The target is a bacterial class 2 adenylyl cyclase, an enzyme of the kind that makes cyclic AMP from ATP. The binding site spans several strands, the start of a helix and the neighboring loops.

Target sequence: MNTPEIEIKVLGVKPDQIKKDLRALGAKQTFAGLVKCLHFDRPGQPLHSKGKLFRLRRLEGKLGFPSKIEICYKGPKQIIDNCKVREEIETTVENPEQFEFIIKRLGFKITLDNEKIRESFSLENLHFDIDTYPKSPTYMEIEGKDSKSIDQILEKLNLTKYERSTESADELFQRLWPNIDLTWLKF

The starting design is a helical minibinder of 63 residues: MLKGLSKEEKQKKAQELYEKYLKEGELSKAALFGMIANNPELDEAFESEDDFYDKLFEWFAKQ

Predicted structure:
């Protein structure tokens, strides 16, 4: 729904040092807590086979950050007038258990149920997520409007020596830690 | 870290520390002990928190 943004992962970061550096640059913390993620699909996974995603995330905020329950649908990629378009529909619900009962009656089942610890920061038009799964080292996601702003912040944070990746979490685990199943990974 | 404990004791203690630090909002410590609870041999491989982060990426790559 917004201007397209570029996202990268920076691998192997030290969480306390990165947070200290971000705060020194004037970044403000926007979230801290546990993120519990569920994916839903029908038997045979027709949504996945068509490049679609149906997700519920429970964000359990700590340090005074609010908790919320997000519902998201992501459609397959489309090309319209030489632009990449992907439908994204997002809202919140108050009662995740009743939501799950409703969609189970409609034939959906849980196909992923995992957790991660997330700490998020914002600096100008840049957004940072510091993520740790139960069986992964910490990595940071940076989202910006263009590659130049990302390159500049990586230099300011002294992160140019770290590996950068455009992979999804699933693709990253499959490449670097193929023996770790992200699907059911909980603390 | 959790020296001297059996693997089962390390896992239980690490889980308790994970829950404590998560409740307190000490998320780096929660992540550390949550990882130890899910990988009990991890604590034996490292001597300090600083040493832990430096070696963590390579440790997971060997698993």
């Amino acid at each position: 729904m917004n201007t397209p943004e570029i996202e990268i992962k920076v691998l192997g970061v030290k969480p306390d040092q990165i947070k200290k550096d971000l705060r020194a640059l004037g970044a403000k913390q926007t979230f801290a807590g546990l993120v519990k993620c569920l994916h839903f699909d029908r038997p045979g996974q027709p949504l996945h086979s068509k490049g679609k995603l149906f997700r519920l995330r429970r964000l359990e905020g700590k340090l005074g950050f609010p908790s919320k329950i997000e519902i998201c649908y992501k459609g397959p990629k489309q090309i319209i007038d030489n632009c990449k378009v992907r439908e994204e529909i997002e809202t919140t619900v108050e009662n995740p258990e009743q939501f799950e009962f409703i969609i189970k009656r409609l034939g959906f089942k849980i196909t992923l149920d995992n957790e991660k610890i997330r700490e998020s920061f914002s600096l100008e038009n840049l957004h940072f997520d510091i993520d740790t799964y139960p069986k992964s080292p910490t990595y940071m996601e940076i989202e910006g409007k263009d590659s130049k702003s990302i390159d500049q912040i990586l230099e300011k944070l002294n992160l140019t020596k770290y590996e950068r990746s455009t992979e999804s979490a699933d693709e990253l685990f499959q490449r670097l830690w193929p023996n770790i199943d992200l699907t059911w990974l909980k603390f | 870290m959790l020296k001297g404990l059996s693997k089962e004791e390390k896992q239980k203690k690490a889980q308790e520390l994970y829950e404590k630090y998560l409740k307190e909002g000490e998320l780096s410590k929660a992540a550390l002990f949550g990882m130890i609870a899910n990988n009990p041999e991890l604590d034996e491989a490292f001597e300090s928190e600083d040493d832990f982060y430096d070696k963590l990426f390579e440790w997971f790559a060997k698993q």

The binder's second helix lays L27, A31 and M35 against the target's strands. Its fourth helix sets F57 and F60 beside the target's Y133–T138 loop, and its D54 forms a salt bridge with target K14. All structures and outcomes here come from computation, with nothing measured in the lab. Each variant is built from the best design so far, the parent, and compared with it.

## Editing the fourth helix

What do F60Y and A61K do? They make a better predicted binder, which becomes the parent. Y60 keeps the ring's packing against target K135, S136, P137 and W177, reaches I180, and adds a hydrogen bond to the K135 backbone. Binder K61 makes no lasting contact, so the tyrosine is the likelier contributor, although the edits are not tested separately.

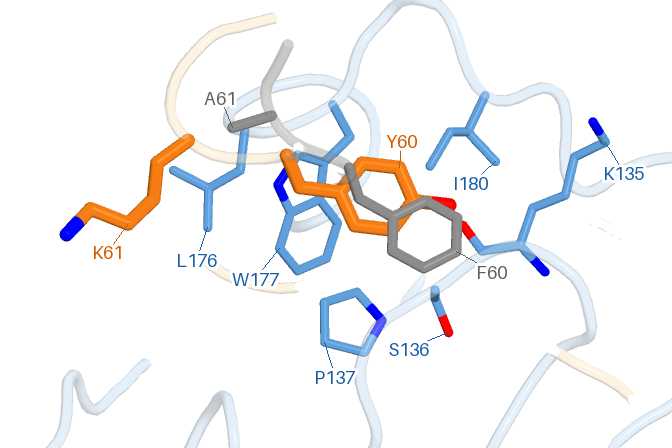
F60Y and A61K near target K135, W177 and I180, with old side chains in gray, new ones in orange and target residues in blue. Only one of the repeated predictions is pictured each time, with dashes for its possible hydrogen bonds; some don't hold up in repeat predictions, and the text doesn't count them.

## Aspartate at 60

How do S28N, E49H and Y60D fare? The variant ranks far worse. It cannot be placed reliably on the target, so only the old contacts offer clues. Binder S28 hydrogen-bonds to target D16 and K19 in the parent, and a small, charged aspartate is probably a poor substitute for the well-packed Y60 ring.

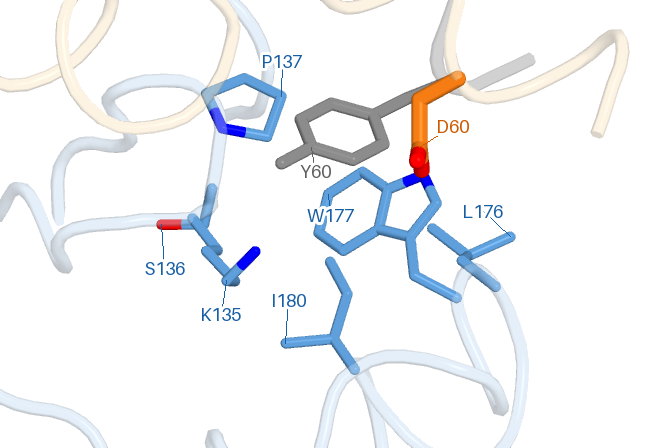
Y60D, overlaid on the parent's pose, near target K135, P137 and W177.

## Glutamate at 60

What about a longer acid, Y60E, alongside N38F and D54E? This is a far poorer predicted binder, again with no trustworthy placement. Losing the ring at 60 is a shared suspect, but extra bulk at 38 or a shifted salt bridge to target K14 could also matter.

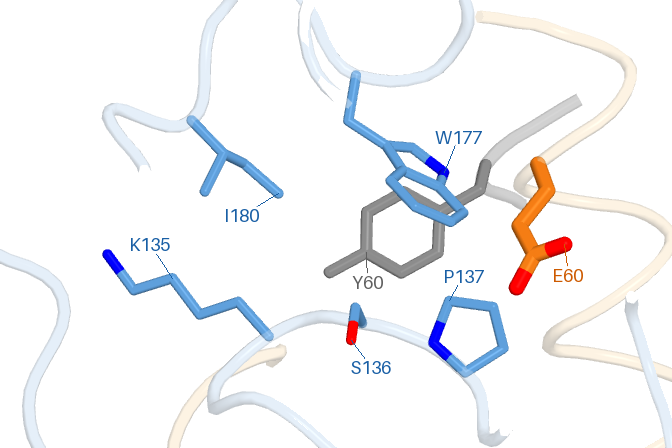
Y60E beside target P137, W177 and I180.

## Longer side chains on the second helix

Do L27M and N38Q help? The pair is inferior by the score. M27 adds contact with target K62, and Q38 hydrogen-bonds to the target's K186 backbone. However, binder N39 and Y60 lose their hydrogen bonds to the backbone of target P134 and K135, which may outweigh those gains.

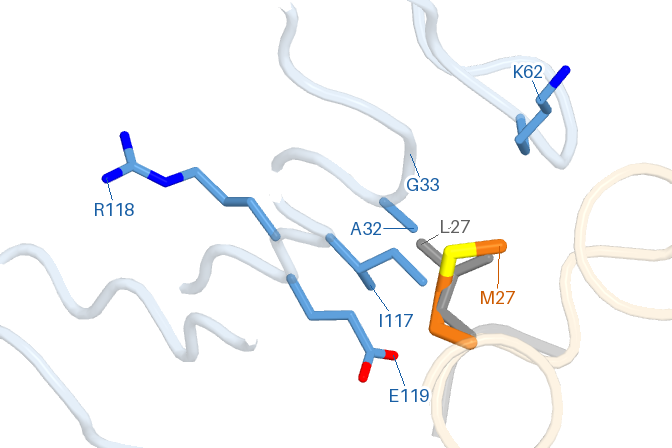
L27M among target A32, K62, I117 and E119.

## Redistributing rings

What happens with Y18M, G34F and Y53M? The design ranks far worse, and its binding position is uncertain. The edits remove tyrosines that rest on target F187 and on K14 and P15. They also replace a glycine near target P134 with a ring that may not have room.

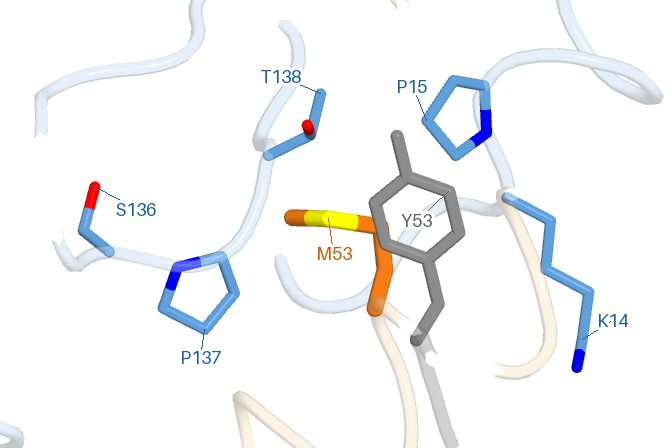
Y53M near target K14 and P15.

## Ring for ring

Do Y18F and Y53W change things? The variant ranks about level, and the parent stays. F18 still meets target F187, and W53 still lies against target K14 and P15, suggesting that both positions tolerate another aromatic side chain.

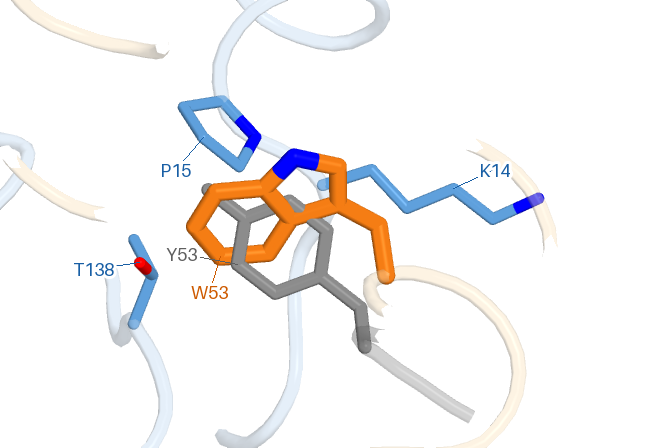
Y53W beside target K14, P15 and T138.

## Around the target loop

How does the binder take M35I, L56Y and F57E? It is essentially tied by the score, so these edits are not kept. I35 touches target T132 just as methionine does. E57 gives up the ring's packing on target G12 and P137, while Y56 gains a hydrogen bond to the target's S136 backbone. The loss and gain may cancel.

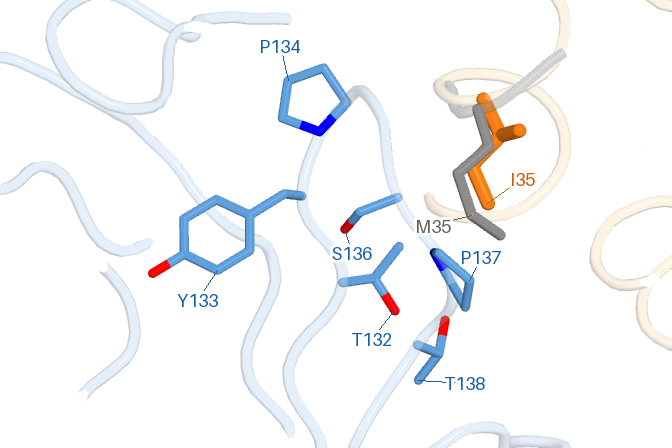
M35I near target T132 and P134.

## A pair of tryptophans

What comes of L22W and A30W? The result is a far poorer predicted binder with no dependable pose. In the parent, L22 fits against target L34 and K62, and A30 just grazes target I117. Crowding by the large rings is plausible, though there are no new contacts to confirm it.

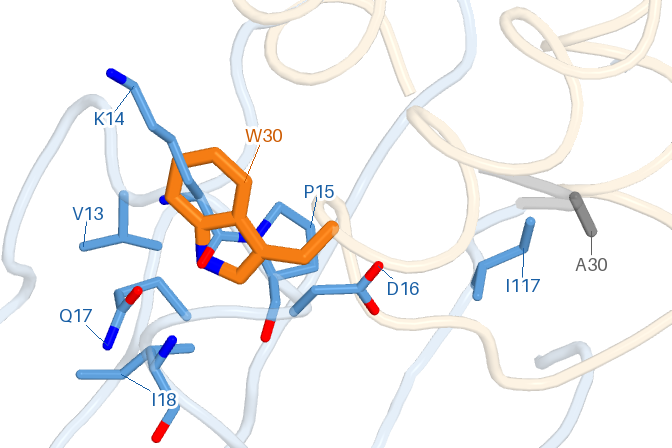
A30W, superimposed on the parent's pose, near target P15, D16 and I117.

## Across the interface

Where do L22F, N39D and Y53M land? They rank far worse. F22 keeps the leucine's partners and adds target G33, but D39 loses the hydrogen bond to the target's P134 backbone, plausibly because aspartate lacks asparagine's donor group. M53 holds target P15 while letting go of K14. Any of these edits could contribute.

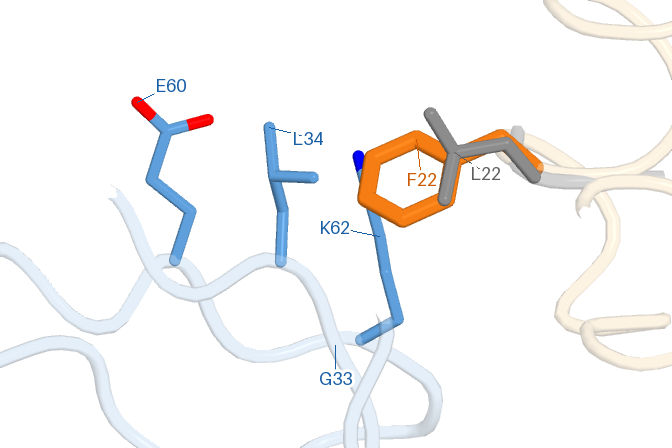
L22F against target G33, L34 and K62.

## Phenylalanine at 27

What is the effect of E24L, L27F and D50Q? By the score, the variant is far inferior. F27 extends to target K62 and L63, yet binder L22, S28 and M35 lose contact with target L34, K19 and T132, respectively. The ring may be nudging the helices out of place. Q50 also loosens from target K14, while position 24 stays peripheral.

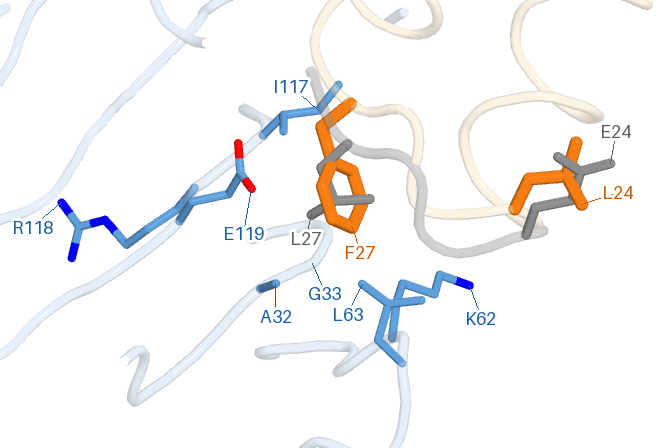
L27F and E24L near target K62, L63 and I117.

## Glutamine at 35

How do L27M, M35Q and Y53W work together? They rank better and are carried forward. Where M35 rests on target T132, Q35 hydrogen-bonds to the backbone of target Y133 and S136, a job suited to an amide that can both donate and accept. Binder Y60 shifts its bond to target S136, M27 adds target K62, and W53 covers target P15. The other edits have appeared before without a gain, which points toward Q35 without isolating it.

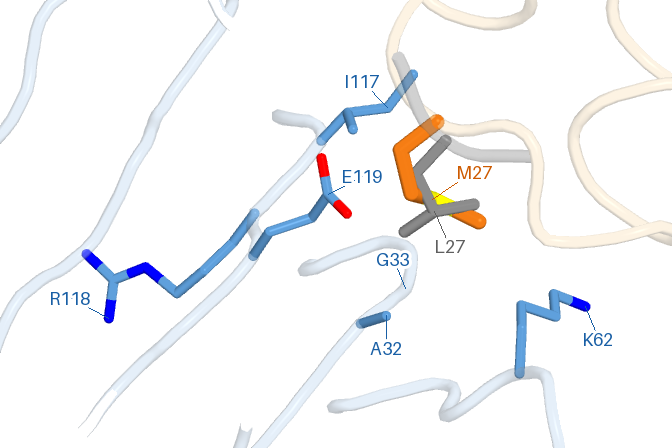
L27M beside target G33, K62 and I117.

## Positions 33 and 38

What do F33Y and N38Q bring to this parent? They yield a better predicted binder, and both are kept. Position 33 has no stable target contact before or after. Q38 retains target K135, adds P134 and hydrogen-bonds to the K186 backbone. Unlike in the earlier N38Q variant, no other contacts are lost, so the value of the longer amide may depend on its neighbors.

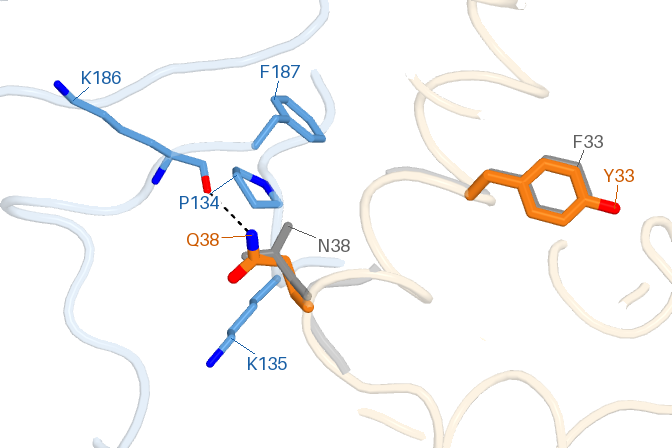
N38Q and F33Y, with target P134, K135 and K186.

## A branch and a hydroxyl

Are M27I and F57Y useful swaps? Together they rank worse. The shorter, branched I27 no longer reaches target G33 or K62. Y57 gains a hydrogen bond to target E163 but leaves W177, and the new bond apparently does not repay the lost packing.

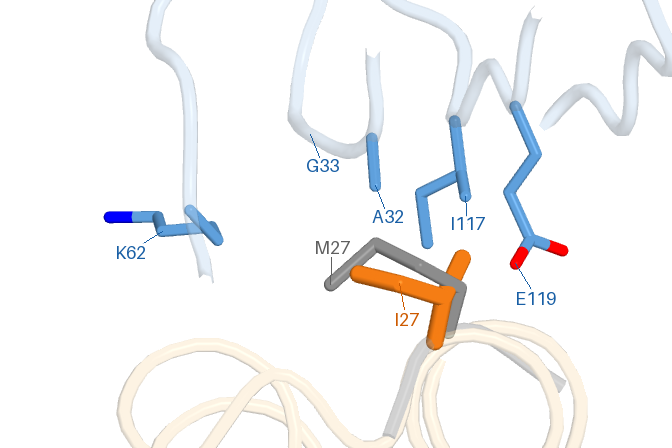
M27I among target A32, G33, K62 and I117.

## Revisiting the starting residues

What if Q38N and Y60F restore the original side chains? The variant is far inferior by the score. Both positions keep their packing partners, but the hydrogen bonds to the backbone of target K186 and S136 vanish. A new bond from the F60 backbone to target W177 does not appear to compensate, suggesting that one or both lost bonds matter.

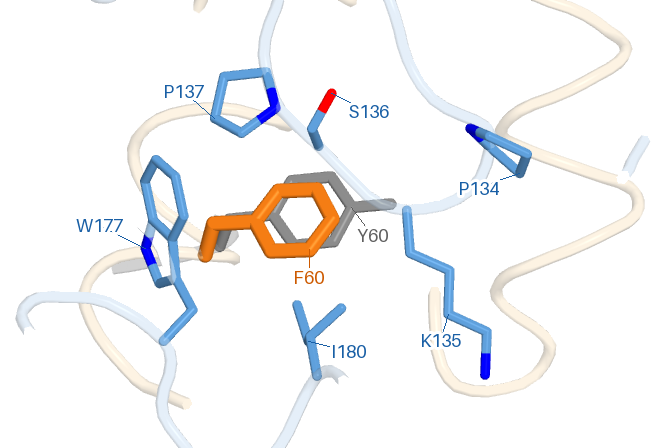
Y60F near target S136, P137 and W177.

## Positions 25, 35 and 57

How do G25W, Q35M and F57D perform? They give a far poorer predicted binder. W25 builds a new patch on target A32, K62, L63 and F65, but binder positions 35 and 60 lose their hydrogen bonds to the target loop, and D57 loses target L11 and W177. Added surface at the edge seems unable to offset these losses.

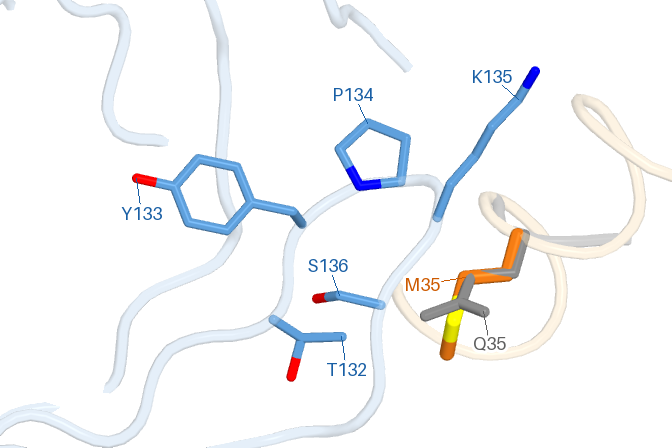
Q35M beside target T132, Y133 and S136.

## What this target wants

The best design is the variant that adds F33Y and N38Q. It also carries L27M, M35Q, Y53W, F60Y and A61K, and it ranks far better than the start, with a confidently predicted interface.

Final sequence: MLKGLSKEEKQKKAQELYEKYLKEGEMSKAALYGQIAQNPELDEAFESEDDFWDKLFEWYKKQ

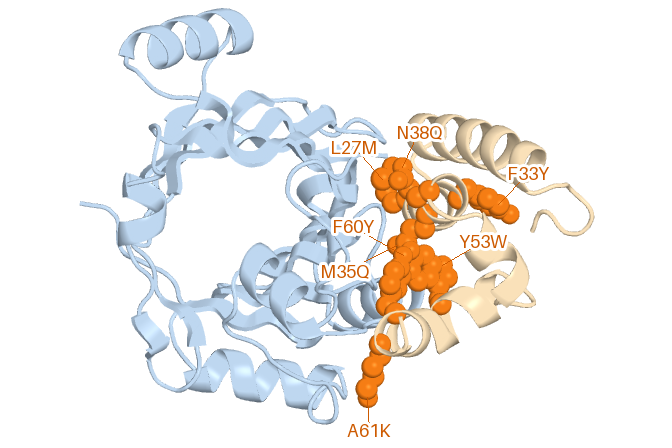
The final complex, with the target in pale blue, the binder in pale orange and side chains that differ from the start as orange spheres.

The predictions favor side chains that hydrogen-bond to the backbone of the target's loops: glutamine at binder position 35 for Y133 and S136, tyrosine at 60 for S136 and, alongside these, glutamine at 38 for K186. Around them, they favor flexible methionine at 27 against the strands, an aromatic ring at 53 over target P15, and phenylalanine at 57 near target P137 and W177, although one variant loses that ring at no net cost. Binder Y18, L22, S28, A31 and D54 supply the remaining packing and polar contacts.

The predictions disfavor variants with acids at binder positions 39 or 60, methionine at 53, or large rings at 22, 25, 27, 30 or 34. Since the edits come in groups, each warning is an inference. The recurring one is to avoid adding a contact at the expense of those already holding the modelled interface together.